Side-chain edits in a minibinder against a Methylobacterium DUF1476 protein

The starting design was a helical minibinder of 80 residues that rested its third helix against a DUF1476 domain-containing protein from Methylobacterium. All structures and changes in binding described here were computed predictions, not measurements.

Target sequence: MARFFEERERAAEMLFVRAEESRFLTHCQGVRSLAGYAAEALGVDQHSATAYADELLAAVIQGVPQQDLVERVRGDLEANGVVADPAILTHHLKRPSGDGPHGPRPA

Starting design: MFERLLRRREELLRSPPDPATLERRLEALIAEFEAAVEAVENDPGPSPEEKRRLIAQYQLPIIILKRHLAEARERRRAAQ

Predicted starting complex, target first:
Amino acid sequence: MARFFEERERAAEMLFVRAEESRFLTHCQGVRSLAGYAAEALGVDQHSATAYADELLAAVIQGVPQQDLVERVRGDLEANGVVADPAILTHHLKRPSGDGPHGPRPA
Amino acid sequence: MFERLLRRREELLRSPPDPATLERRLEALIAEFEAAVEAVENDPGPSPEEKRRLIAQYQLPIIILKRHLAEARERRRAAQ
């Protein structure tokens, strides 16, 4: 009886950890989509685009909330002469790319 | 020189001074980055392809510094 309840509790803890990991990975995919949209609008090369995504992901790891991330990206665009729509930026951040194609797609 | 400029950017943003000092330091740092780009453009050594690659690494740091400068200026105007 005691061993059975301990195993059930450990299994529940493992499922919780897996769900949190999946949620974090989905959020990171949204951050990459947001970064890709902004980098394309800024007209930077491929290496700069990758670096921009990495900087936004680092901000997420440091605990920057979604709203502040969108405002940061909007600020980057506007300070560099690109008109930014916060609704479009938020859409990229909240749209999980795990179910749909991203990057190279089959014809 | 690029890595030294990046380190200075990181230090400035990690421990920002008062808004007026921050604005001046951001302006100076952007000028240093832009001067580094000009130095690459004027260097007779690298090929045109090498120059493009070297200059490209400055794109993102300048973009981000300009956002921080815009924010610092806005905060100063809001405080006046």

Along that helix, the backbone of binder Ala56 hydrogen-bonded to target Ser48. Binder Gln59 lay against target Val44 and hydrogen-bonded to Ser48 and the Asp45 backbone. Binder Leu60 met target Ala51 and Tyr52, while binder Ile63 touched target Leu42 and Asn80, its backbone hydrogen-bonding to the latter. Binder Arg67 lay along target Arg72, Gly75 and Asp76, forming a salt bridge with Asp76 despite the nearby positive charge of Arg72. Each edit was made to the running best, initially this design.

The variant with arginine in place of Glu74 was predicted to associate with the target less readily than the running best. Neither side chain held a steady target contact from this third-helix position, so the contacts did not explain the cost of reversing the charge.

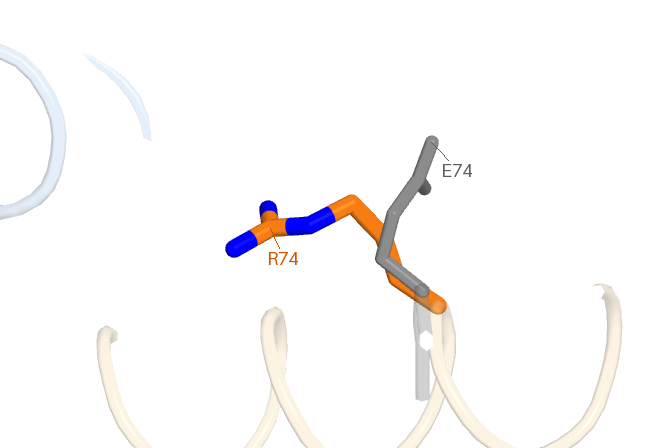
Arginine in place of Glu74, with the old side chain gray and the new one orange; target residues, blue in the close-ups, are here too distant to be drawn. Each close-up shows one of several predicted models, with close polar atoms joined by dashes; the text follows the consensus of the predictions, so the two can differ.

In silico, tyrosine in place of Arg9 lowered the expected affinity. The edit exchanged a positive charge on the first helix for an aromatic ring, but neither residue touched the target consistently, leaving the cause unclear.

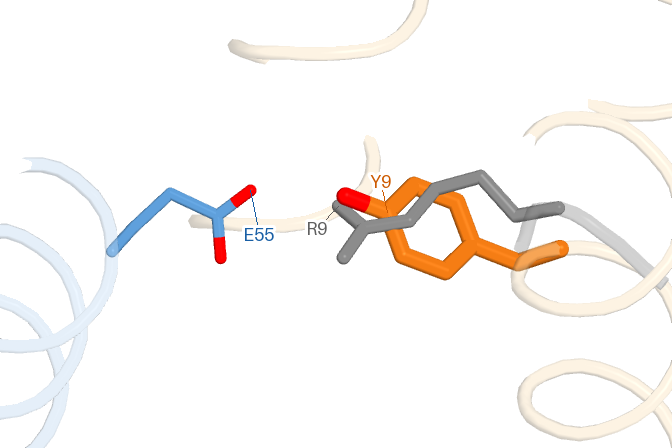
Tyrosine in place of Arg9, with target Glu55.

With valine in place of Gln59, predicted engagement of the target waned sharply, and the binder could not be placed reliably. Valine is shorter and has no amide to reach target Asp45 and Ser48. Its branching next to the backbone also suits helices less well, and either property may have contributed.

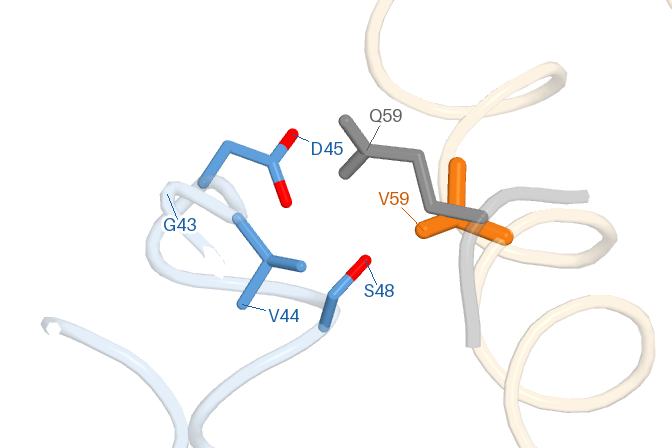
Valine in place of Gln59, with target Gly43, Val44, Asp45 and Ser48.

The variant with methionine in place of Ala70 was modelled as associating more readily and became the running best. Alanine had only grazed target Ala79, whereas methionine settled against both Gly75 and Ala79. These small residues leave room on the target helix, which a long, flexible, nonpolar side chain plausibly filled.

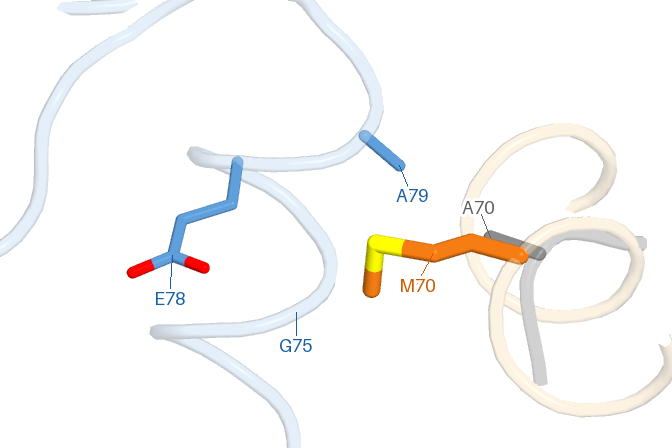
Methionine in place of Ala70, with target Gly75, Glu78 and Ala79.

Methionine in place of Ile63 greatly lowered the computed affinity and left no dependable binding arrangement. In the running best, isoleucine sat among target Leu42, Asp76 and Asn80. Both side chains are hydrophobic, which suggested that this site depended on the compact, branched shape of isoleucine.

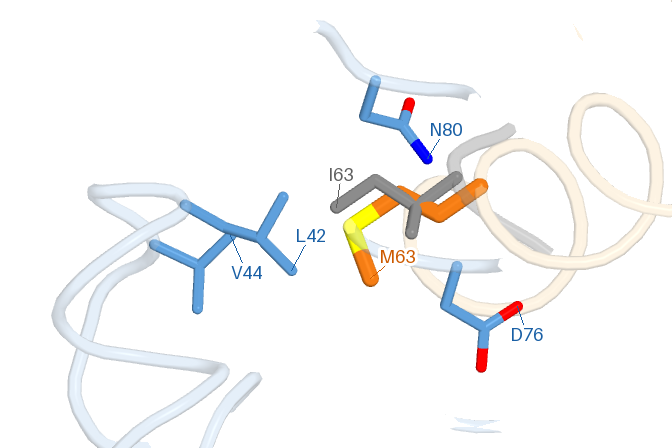
Methionine in place of Ile63, with target Leu42, Val44, Asp76 and Asn80.

With phenylalanine in place of Met70, modelled engagement fell steeply, and the binder's position became uncertain. A broad, rigid ring probably could not adapt to the surface at target Gly75 and Ala79 as methionine had. Methionine was retained.

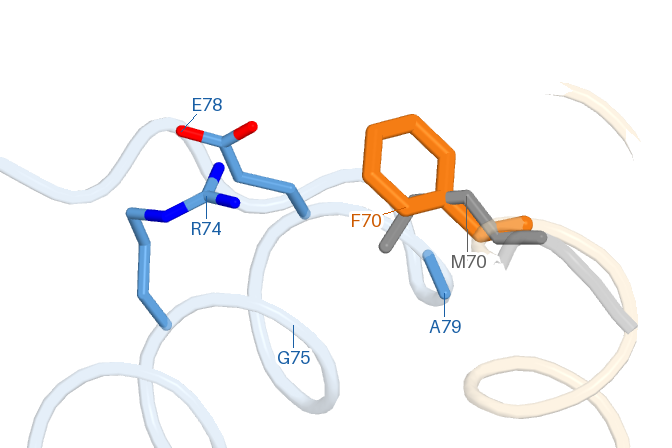
Phenylalanine in place of Met70, with target Arg74, Gly75, Glu78 and Ala79.

The variant with threonine in place of Lys66 was predicted to associate far less readily, with no convincing placement on the target. Lysine had leaned against target Asn80 without forming a salt bridge. Threonine may have been too short to preserve that contact, or less favorable to the helix.

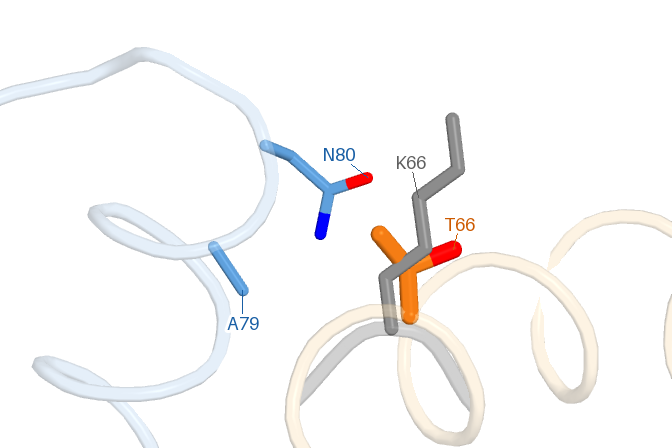
Threonine in place of Lys66, with target Ala79 and Asn80.

In silico, valine in place of Arg67 reduced the expected affinity substantially. The binder adopted a different pose, with valine against target Cys28 and Arg32. Valine has neither the charge to pair with target Asp76 nor the length of arginine, so the edit probably removed an anchor for the original pose.

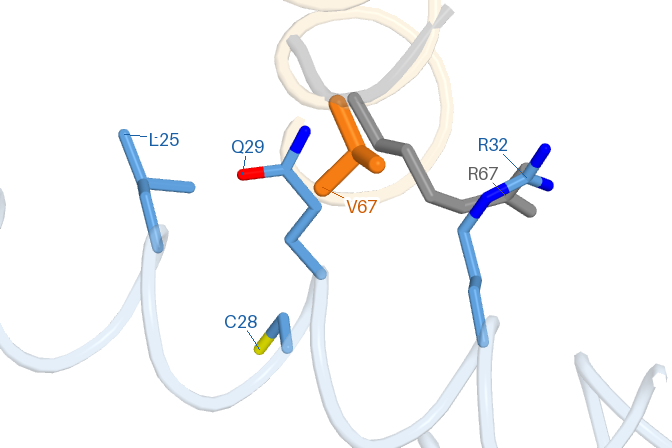
Valine in place of Arg67, with the binders superimposed and target Leu25, Cys28, Gln29 and Arg32 drawn.

With valine in place of Leu60, predicted engagement intensified, and the edit was carried forward alongside Met70. Valine kept the contacts with target Ala51 and Tyr52 and added Ser48. Binder Glu49 gained a hydrogen bond to target His47, and binder Arg53 and Ala56 came to rest against the same histidine, while binder Gln59 lost its contacts with target Val44 and Asp45. The smaller hydrophobic side chain apparently let this end of the helix seat itself more favorably.

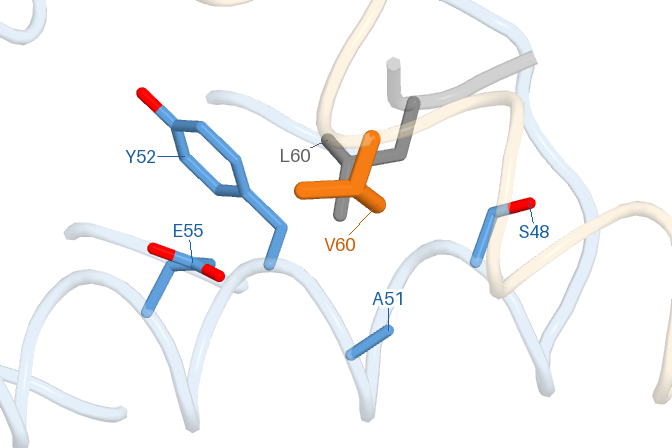
Valine in place of Leu60, with target Ser48, Ala51, Tyr52 and Glu55.

Tyrosine in place of Arg67 caused a large drop in computed affinity, and no reliable complex emerged. By this stage the arginine donated a hydrogen bond to the backbone of target Arg72 as well as pairing with Asp76. A neutral ring, even one with a hydroxyl group, seemed unable to replace that combination.

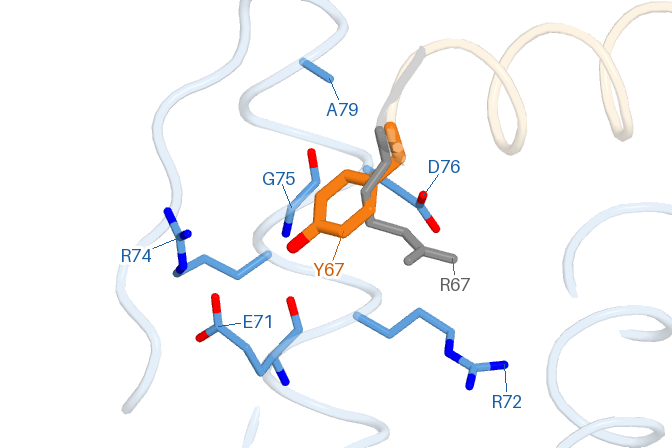
Tyrosine in place of Arg67, overlaid on the earlier pose, with target residues including Arg72, Gly75 and Asp76.

The variant with alanine in place of Arg52 was expected to associate about as readily as the running best and was not adopted. Arginine had only brushed target Asp45 and His47. Alanine made contact with His47, while binder Gln59 lost its hydrogen bond to target Ser48. The long, charged side chain appeared dispensable here.

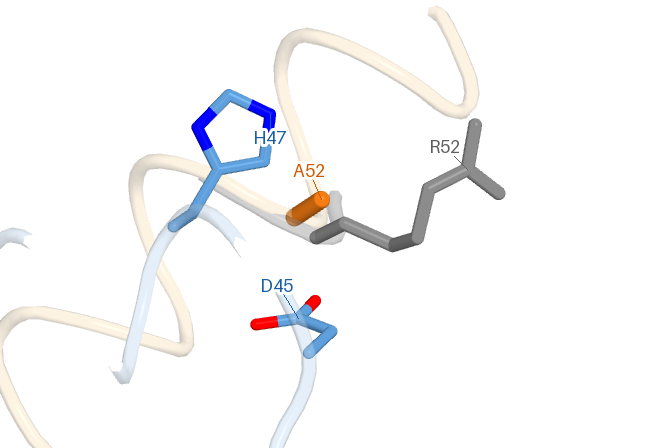
Alanine in place of Arg52, with target Asp45 and His47.

With phenylalanine in place of Arg67, modelled engagement weakened greatly. The binder docked differently, bringing the ring against target Cys28, Gln29, Arg32 and Leu57. This new packing evidently did not make up for the lost salt bridge and hydrogen bond.

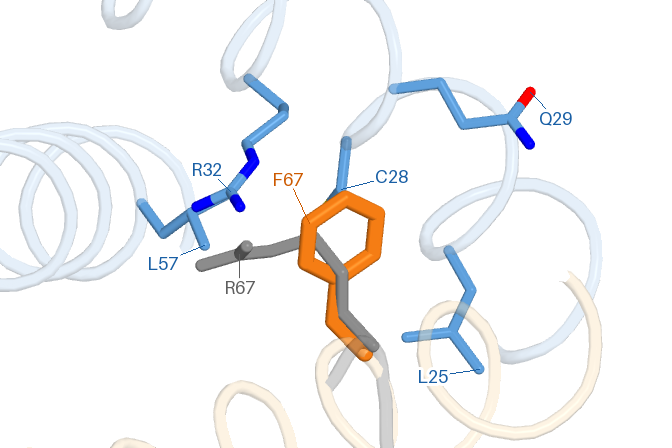
Phenylalanine in place of Arg67, with the binders superimposed and target Cys28, Gln29, Arg32 and Leu57 drawn.

The variant with methionine in place of Arg52 was predicted to associate roughly as readily as the running best, which was kept. Methionine lay more fully against target Asp45 and His47, but the bond from binder Gln59 to target Ser48 again disappeared. These changes may have offset each other, or both may have mattered little.

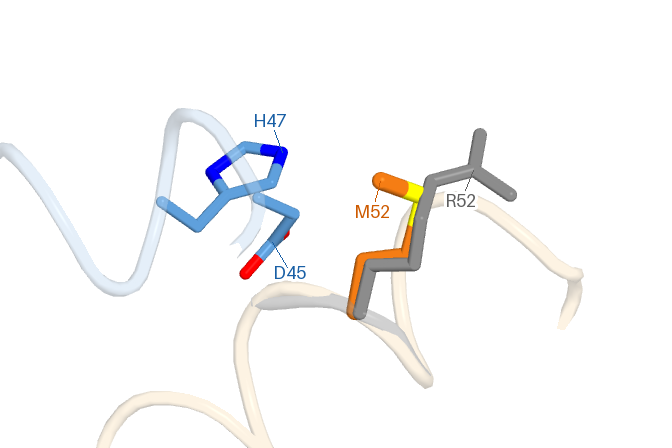
Methionine in place of Arg52, with target Asp45 and His47.

In silico, leucine in place of Ile63 lowered the expected affinity. Leucine preserved the contacts with target Leu42 and Asn80, including the backbone hydrogen bond, but no longer touched Asp76. Binder Gln59 also let go of target Ser48. Because the variants at position 52 had tolerated that loss, the altered fit at position 63 was the likelier cause.

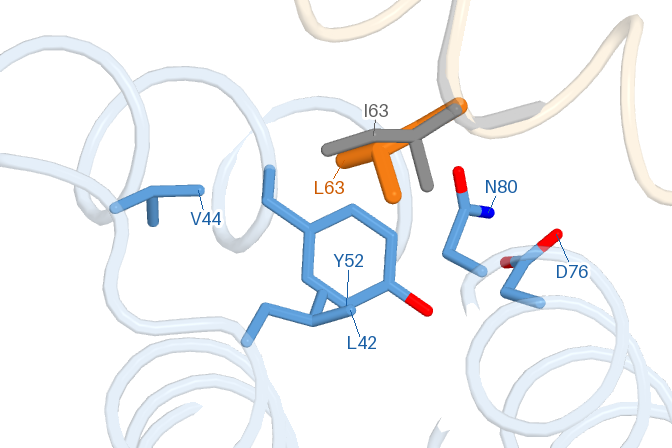
Leucine in place of Ile63, with target Leu42, Val44, Tyr52, Asp76 and Asn80.

With leucine in place of Arg67, predicted engagement dropped sharply. The binder shifted to another pose, in which leucine met target Leu25, Cys28 and Arg32. Leucine is well suited to helices, so the result pointed to the missing polar interactions of arginine more than to a weakened helix.

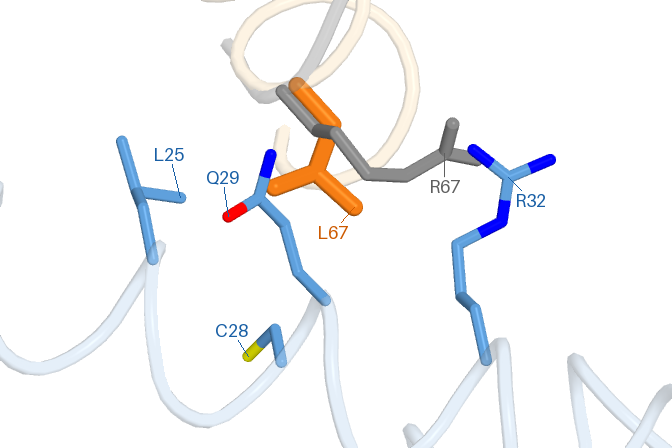
Leucine in place of Arg67, with the binders superimposed and target Leu25, Cys28, Gln29 and Arg32 drawn.

The variant with threonine in place of Arg53 was modelled as associating about as readily as the running best and was not carried forward. Contact with target His47 became marginal, and binder Gln59 lost its bond to target Ser48. Neither interaction seemed essential in this background.

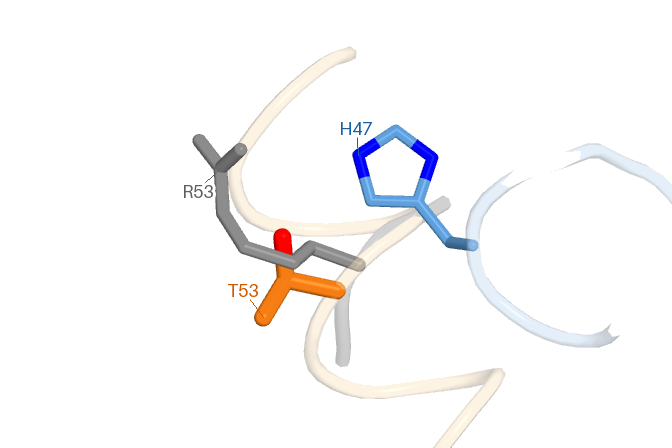
Threonine in place of Arg53, with target His47.

Glutamate in place of Val60 severely lowered the computed affinity. Valine had nestled against target Ser48, Ala51 and Tyr52, whereas glutamate touched target Leu25 in a rearranged complex. Burying a carboxylate at the original site, near target Glu55, would probably have been costly.

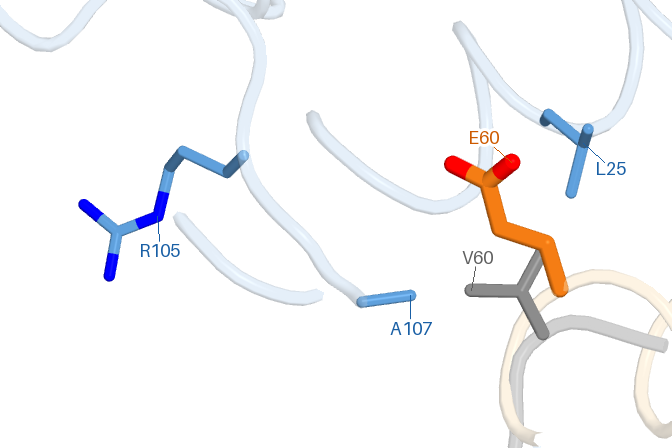
Glutamate in place of Val60, with the binders superimposed and target Leu25, Arg105 and Ala107 drawn.

With asparagine in place of Ile63, predicted engagement declined steeply, and the binder found no well-defined position. Although similar in size, asparagine is polar and presumably could not reproduce the hydrophobic contact with target Leu42.

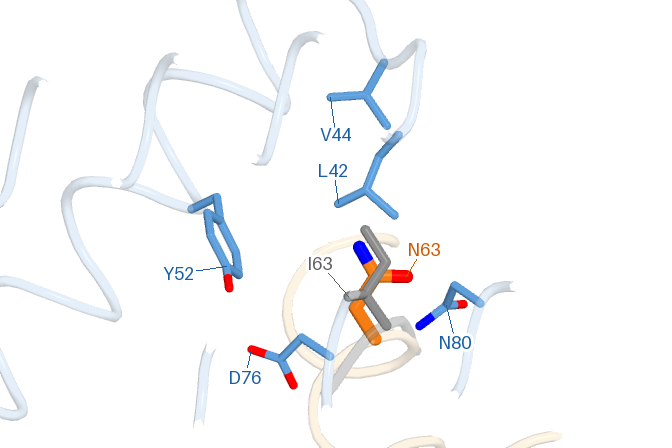
Asparagine in place of Ile63, overlaid on the earlier pose, with target Leu42, Val44, Tyr52, Asp76 and Asn80.

The best design overall carried methionine in place of Ala70 and valine in place of Leu60. It was predicted to bind far better than the starting design, with a confidently modelled interface.

Final design: MFERLLRRREELLRSPPDPATLERRLEALIAEFEAAVEAVENDPGPSPEEKRRLIAQYQVPIIILKRHLMEARERRRAAQ

In this complex, binder Ile64 touched target Glu55, and binder Arg9 formed a salt bridge with it, a possible clue to the earlier cost of tyrosine at position 9. Binder Met70 also reached target Glu78. Binder Glu74 lay near that same negative charge, although arginine at position 74 had been unfavorable in the starting design.

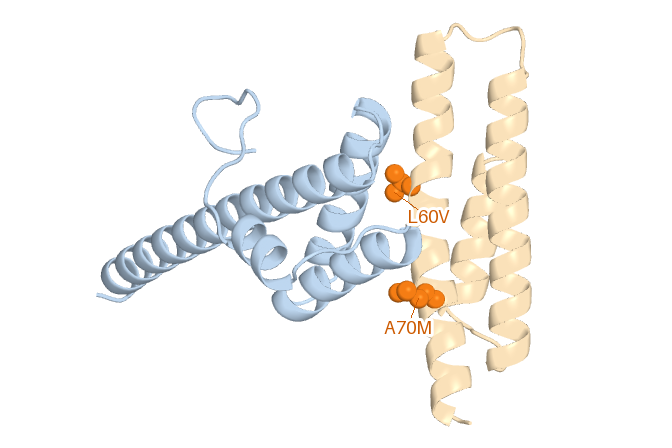
The whole final complex, with the target pale blue, the binder pale orange, and the side chains of binder Val60 and Met70 as orange spheres.

Overall, the predictions favored an interface carried by binder positions 60, 63, 67 and 70 on one helical face. They preferred a small hydrophobic valine at 60 against target Ser48, Ala51 and Tyr52, isoleucine at 63 against target Leu42, Asp76 and Asn80, arginine at 67 to pair with target Asp76, and flexible methionine at 70 over target Gly75 and Ala79. They also supported keeping binder Gln59, Lys66, Arg9 and Glu74, each tested against only one alternative, whereas positions 52 and 53 tolerated change. They disfavored short branched residues at 59 and 66, a negative charge at 60, polar or differently shaped side chains at 63, uncharged aliphatic or aromatic residues at 67, and a rigid ring at 70.